# Fitting a minibinder to methylglyoxal synthase

The binder covers a largely helical patch of bacterial methylglyoxal synthase, where alanines and larger hydrophobic side chains lie beside a loop and several charged residues. It is a 69-residue minibinder that meets this surface with two helices.

Target sequence: MKIAIIAHDGTKDRLRGFIQSKLDVISNHTIVCTKSTSKIVKEFDLDVTAVESGPLGGDAQIAAQIVSNEIEAVLFLRDPLGKHPHEPDINMLLRLCDVYQVPLATNFKTAEILLNHFKSL

Starting binder: SHNLSPADRAWLRPLYRILGKLEKALAKLQRLRDRHRRNGDFGNAAVVQRFVEFMQRAIRNALRAIAAV

The two are predicted to dock like this:
Amino acid sequence: MKIAIIAHDGTKDRLRGFIQSKLDVISNHTIVCTKSTSKIVKEFDLDVTAVESGPLGGDAQIAAQIVSNEIEAVLFLRDPLGKHPHEPDINMLLRLCDVYQVPLATNFKTAEILLNHFKSL
Amino acid sequence: SHNLSPADRAWLRPLYRILGKLEKALAKLQRLRDRHRRNGDFGNAAVVQRFVEFMQRAIRNALRAIAAV
Repeated sequence: MKIAIIAHDGTKDRLRGFIQSKLDVISNHTIVCTKSTSKIVKEFDLDVTAVESGPLGGDAQIAAQIVSNEIEAVLFLRDPLGKHPHEPDINMLLRLCDVYQVPLATNFKTAEILLNHFKSL
Repeated sequence: SHNLSPADRAWLRPLYRILGKLEKALAKLQRLRDRHRRNGDFGNAAVVQRFVEFMQRAIRNALRAIAAV
């Protein structure tokens, strides 16, 4: 099973530092992420699958994997000061995680707690 | 085109893979919606129906991208 990482543009520098700090856990998992997020994730020696952008959008591809029980956790890292929190696709993804009981972190502190749990397993 | 180049086939392969995953997810969502309807959980069924429609739009977009090759 995979960890999905979706990061808004304003979080990319924090994401880089976060991955570095949790590399020992993250390296044991296959990562699925959006194309823009993959640019940061691929800076590390990780097993990464970037979903295709273009006509299909990456959100539908990740949603399909949640529905198909391929995702063990979602890290959706939003810029809390940004003006784009109302995208319809984010609300759909959050609801799917609730329906399918997939652990979801919407900020870096929650993501840290979730990854520490995986490390203790 | 009736005769696909190697480049066209390489571009199409991920689209067909994506289409397959979307269709499997759609079927799972339809079964979940139908279960809620049978149980009288019509509010839940309506929510799941929105996920069904989301997957159907993604499938149509994938089919359109394939047809454009």

All structures and effects on binding here are computed, not measured. Each round mutates the template, meaning the best design so far, and is compared with it. Target residues are identified as such, and all others belong to the binder.

## Helix 1 beside target A64

Problem 1. A25 rests against target A64 and V67. What does A25→V do?

Solution. Predicted binding is much weaker, so the template stays. The variant cannot be placed reliably, suggesting that there is no room for a branched side chain.

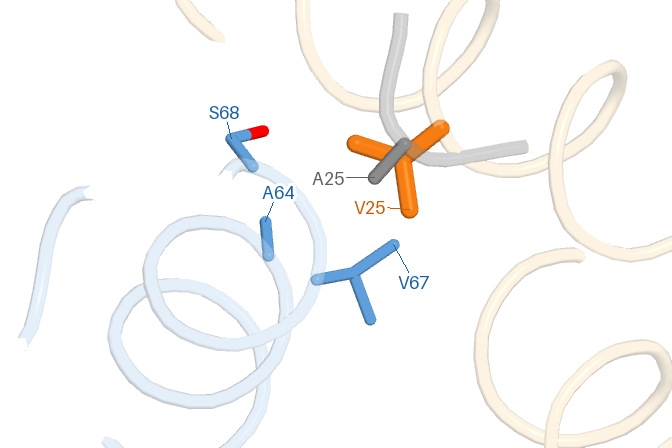
A25→V beside target A64, V67 and S68, with the old side chain gray, the new one orange and target residues blue. These views use one predicted model apiece and draw its polar contacts as dashes; some don't hold up in repeat predictions, and the text doesn't count them.

Problem 2. How does the more flexible A25→M fare against the same target residues?

Solution. Computed binding drops sharply, and alanine stays. Again no dependable pose emerges, so flexibility apparently cannot offset the bulk.

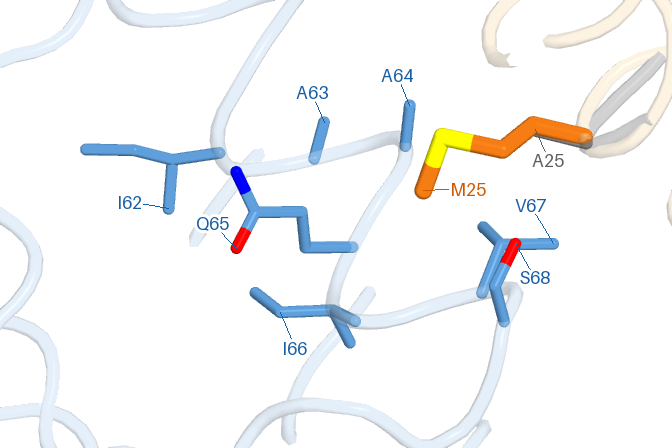
A25→M laid onto the template's pose, with target residues I62 through S68.

Problem 3. K21 forms a salt bridge with target E70 and lies near the positive target K2. What follows from K21→S?

Solution. The mutation is predicted to boost binding greatly and enters the template. S21 only grazes target A64, while W11 now meets target L56. Shedding lysine's bulk or its repulsion may outweigh the lost salt bridge.

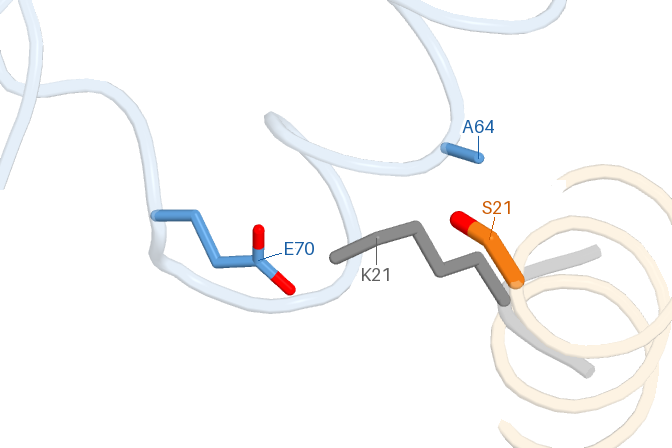
K21→S with target A64 and E70.

## The target's loop and charged residues

Problem 4. L22 touches target A60, and R50 on helix 2 sits near the like-charged target R95. What happens with L22→Y and R50→D together?

Solution. The modelled interaction gets stronger, and both mutations carry forward. Y22 lies against target A60, Q61 and A64 and hydrogen bonds to the backbone of target L56 and G57. D50 forms a salt bridge with target R95, although W11, V47 and M55 lose contacts. Fuller packing, better charge matching or both could be responsible.

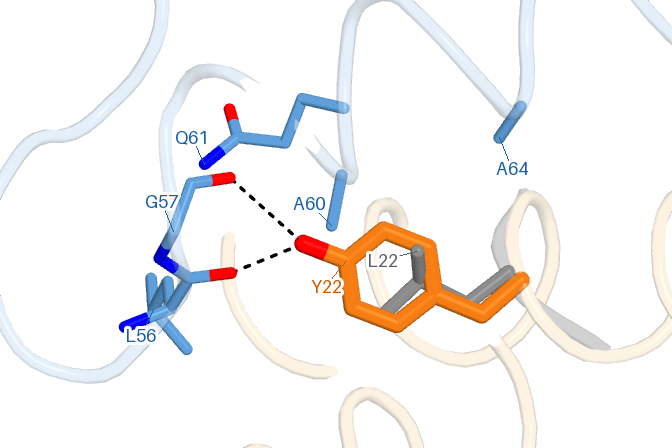
L22→Y with target L56, G57, A60, Q61 and A64.

Problem 5. P14, in helix 1, makes no lasting contact with the target. Does P14→K matter?

Solution. Computed binding goes up, and K14 joins the template. It forms a salt bridge with target E52, while W11 settles against target E52 and L56, and N61 hydrogen bonds to the backbone of target P55. The charge pair probably helps, and replacing proline may also steady the helix.

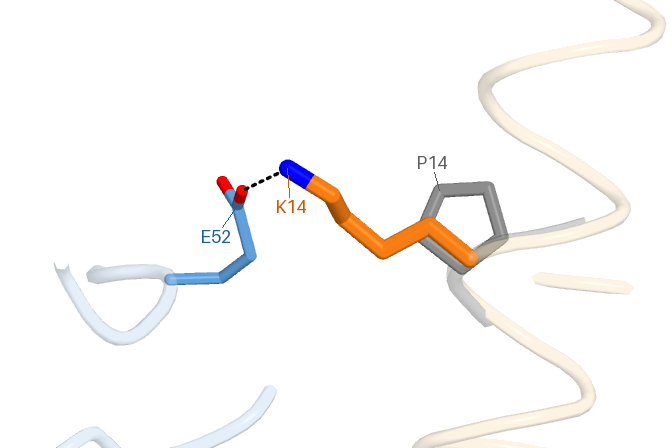
P14→K with target E52.

Problem 6. L15 leans on target L56. What is the effect of L15→V?

Solution. Predicted binding is about the same, so leucine remains. Valine still reaches target L56, and a shorter hydrophobic group seems sufficient.

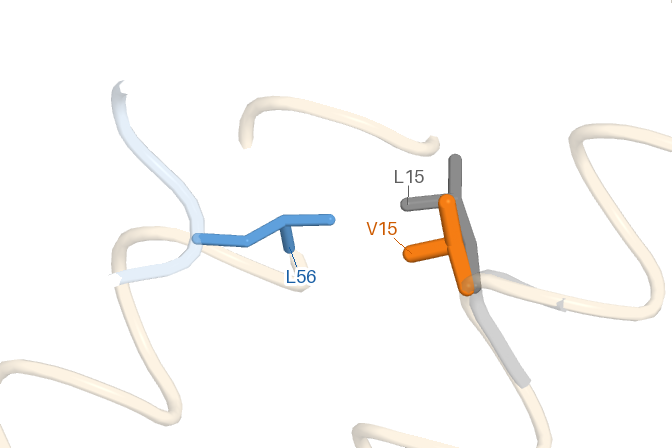
L15→V with target L56.

## The face of the target's helices

Problem 7. F54, on helix 2, covers target D59, A60 and M92. What does adding a hydroxyl through F54→Y do?

Solution. Computed binding holds steady, and the template keeps F54. Tyrosine hydrogen bonds to target D59 and the backbone of target A60, but these bonds may merely replace ones made with water.

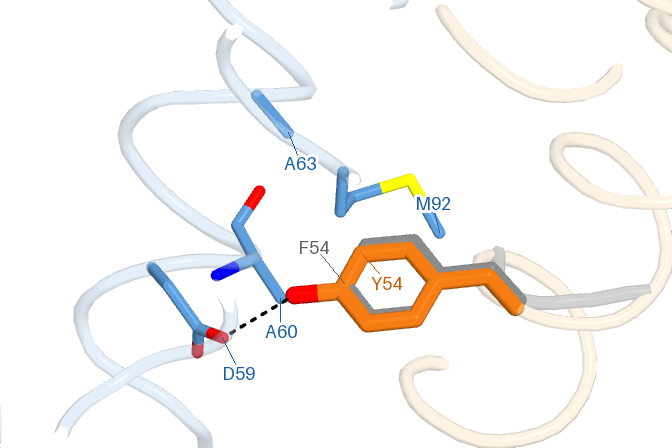
F54→Y with target D59, A60, A63 and M92.

Problem 8. L29, on helix 1, touches target V67. How does L29→W fare?

Solution. The modelled interaction gets much weaker, and L29 stays. Tryptophan reaches target V67 and L96, but K28 loses target S68 and M55 loses target A64. The large ring probably disturbs neighbouring packing.

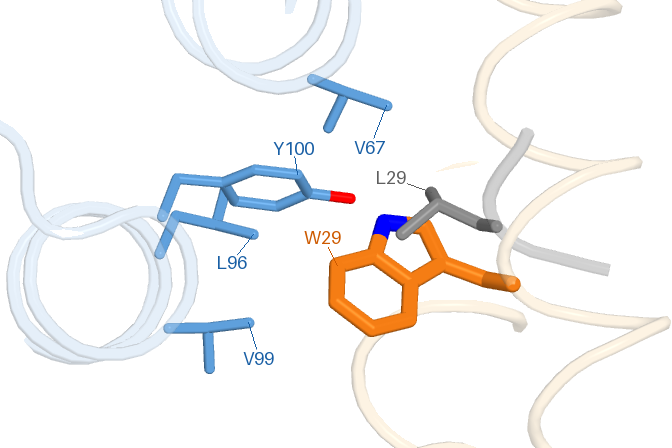
L29→W with target V67, L96, V99 and Y100.

Problem 9. F51, on helix 2, nestles among target M92, R95, L96 and V99. What follows from F51→V?

Solution. It is predicted to diminish binding and is dropped. The binder shifts, placing valine against target A63, A64, V67 and L96, while W11, K14 and L15 lose some packing on the target's loop. Valine seems too small to hold the ring's place.

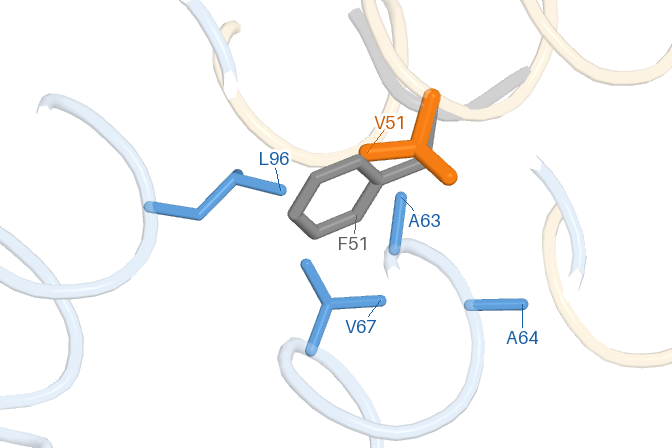
F51→V with target A63, A64, V67 and L96, the old binder laid onto the new pose.

## Polar contacts at target R95 and the loop backbone

Problem 10. D50 pairs with target R95. What happens when D50→A removes its charge?

Solution. Predicted binding is essentially unchanged, and D50 stays. Alanine makes no persistent target contact and F51 loses target V99, so the salt bridge appears to contribute little overall.

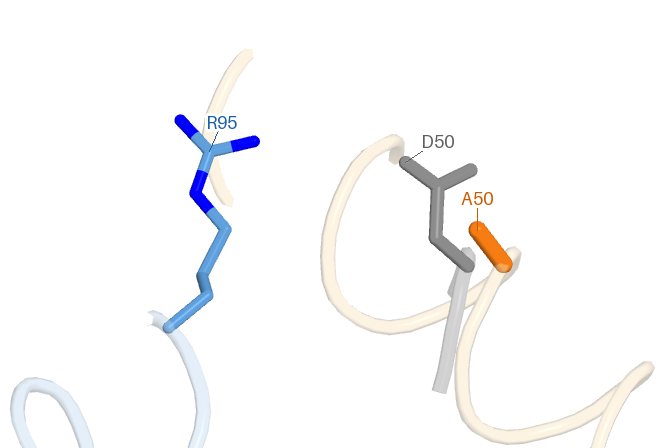
D50→A with target R95.

Problem 11. Y22 hydrogen bonds to the backbone of target L56 and touches target A60, Q61 and A64. D34, on helix 1, has no regular target partner. What do Y22→F and D34→R do together?

Solution. The modelled interaction stays level, and neither is adopted. F22 keeps the packing without the hydrogen bond, and R34 finds no partner. Both may be neutral, or their effects may cancel.

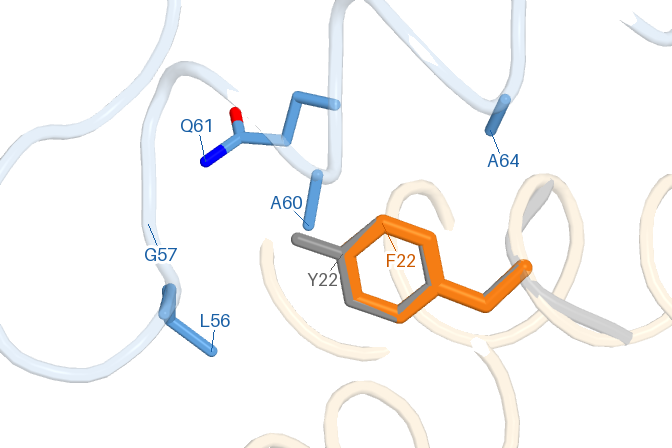
Y22→F with target L56, G57, A60, Q61 and A64.

Problem 12. What if D50→Y replaces the acidic partner of target R95 with a ring?

Solution. Computed binding is much the same, leaving the template unchanged. Y50 only brushes target M92, and F51 loses target V99. The position seems tolerant of very different sizes.

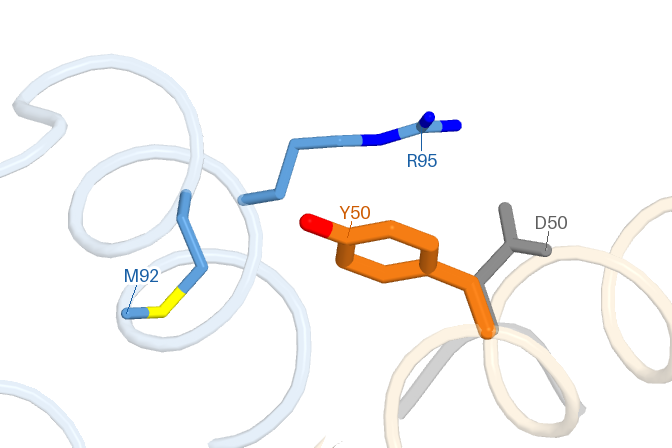
D50→Y with target M92 and R95.

Problem 13. What does Y22→F do alone, removing the hydroxyl that bonds to target L56?

Solution. Predicted binding is comparable, and Y22 remains. Phenylalanine still covers target A60, Q61 and A64, which suggests that the hydroxyl is dispensable.

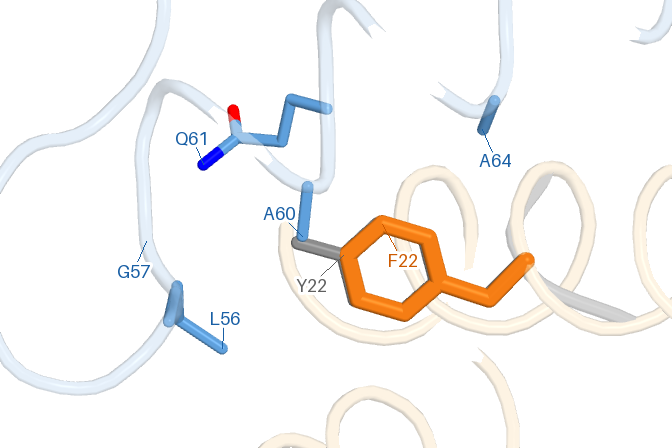
Y22→F beside target L56, G57, A60, Q61 and A64.

## Along helix 1

Problem 14. L29 rests on target V67. How does shortening it through L29→A turn out?

Solution. Computed binding goes down, so leucine is retained. Alanine scarcely reaches target V67 and Y100, and F51 trades target R95 and V99 for target V67. Taken with the tryptophan result, this suggests a space suited to a medium-sized side chain.

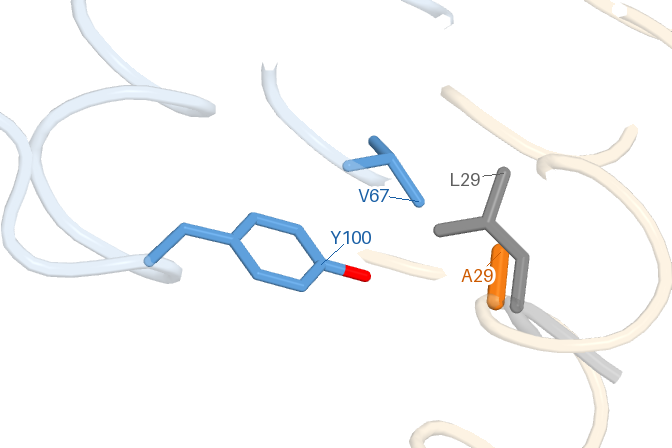
L29→A with target V67 and Y100.

Problem 15. I18 lies against target E52 and Q61, while K24 skims target S68 and E70. What comes of I18→H with K24→H?

Solution. Predicted binding is far weaker, and both are discarded. H18 keeps the same partners and H24 still skims target S68, so the contacts do not explain the loss. Neither mutation can be singled out.

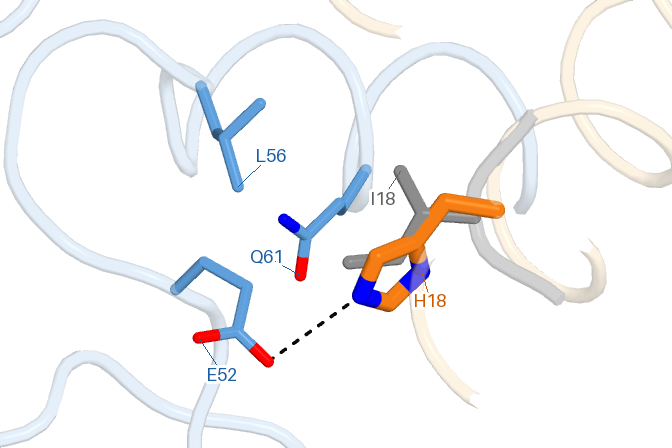
I18→H with target E52, L56 and Q61.

Problem 16. A25 faces target A64 and V67. What does the aromatic A25→F do?

Solution. It is predicted to diminish binding severely, and A25 stays. As with valine and methionine, no reliable placement is found, consistent with helices too close to admit a larger group.

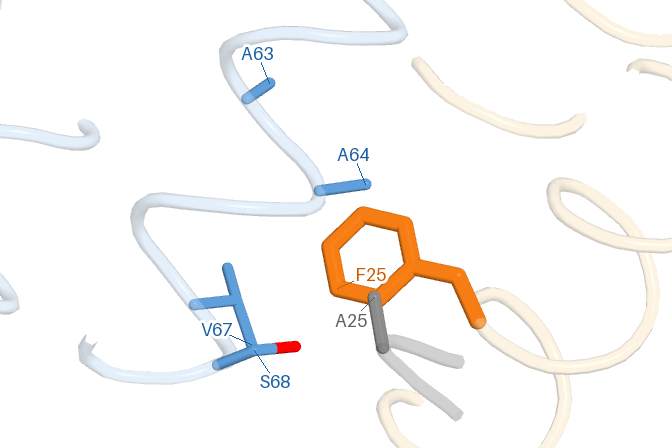
A25→F with target A63, A64, V67 and S68.

## Helix 2 opposite target R95

Problem 17. F51 touches target R95 as well as target M92, L96 and V99. What happens with F51→D?

Solution. The modelled interaction gets weaker, so F51 remains. Aspartate forms a salt bridge with target R95 but gives up the ring's packing. As with valine, losing that hydrophobic coverage is the likely cost.

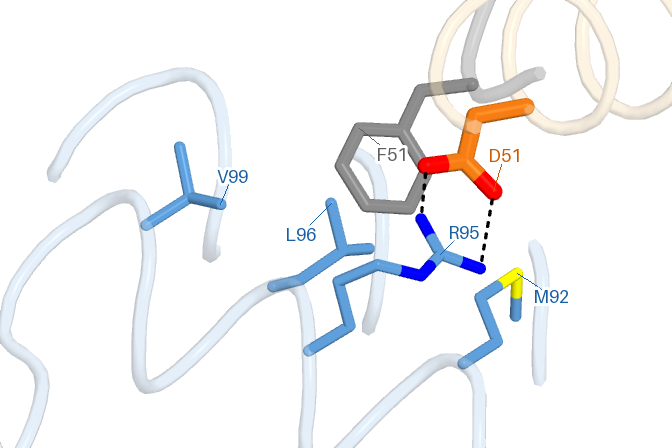
F51→D with target M92, R95, L96 and V99.

Problem 18. D50 forms a salt bridge with target R95. Does lengthening it through D50→E matter?

Solution. Computed binding shows no clear change, and the template stands. Glutamate preserves the bridge, yet alanine and tyrosine do as well without it. The gain in round 4 may therefore reflect the ring at position 22, the removal of R50, or both.

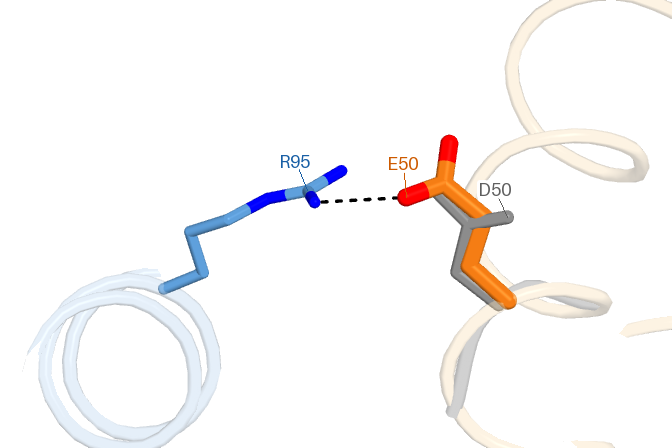
D50→E with target R95.

## The whole interface

The best design carries P14→K, K21→S, L22→Y and R50→D. Its interface is modelled with confidence, and its predicted binding is much stronger than the starting binder's.

Final binder: SHNLSPADRAWLRKLYRILGSYEKALAKLQRLRDRHRRNGDFGNAAVVQDFVEFMQRAIRNALRAIAAV

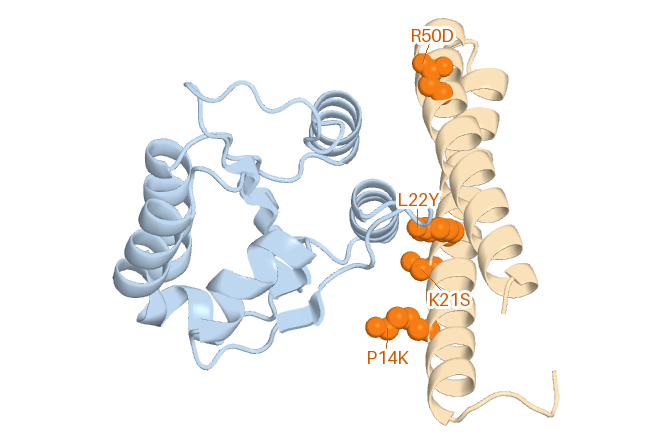
The final complex, with the target pale blue, the binder pale orange and side chains that differ from the start as orange spheres.

The predictions favor hydrophobic side chains sized to this surface: a small A25 against target A64 and V67, a medium L29 on target V67, and an aromatic F51 among target M92, R95, L96 and V99. Around target A60, either phenylalanine or tyrosine serves at binder positions 22 and 54.

They also favor serine over lysine at binder position 21, and lysine over proline at 14, opposite target E52. Position 15 accepts leucine or valine, while 50 accepts either acid, alanine or tyrosine. The changes to avoid are enlarging A25, making L29 much larger or smaller, trading the F51 ring for a small or acidic group, and placing histidines at 18 and 24 together. On this target, an added polar bond does not by itself mean stronger predicted binding.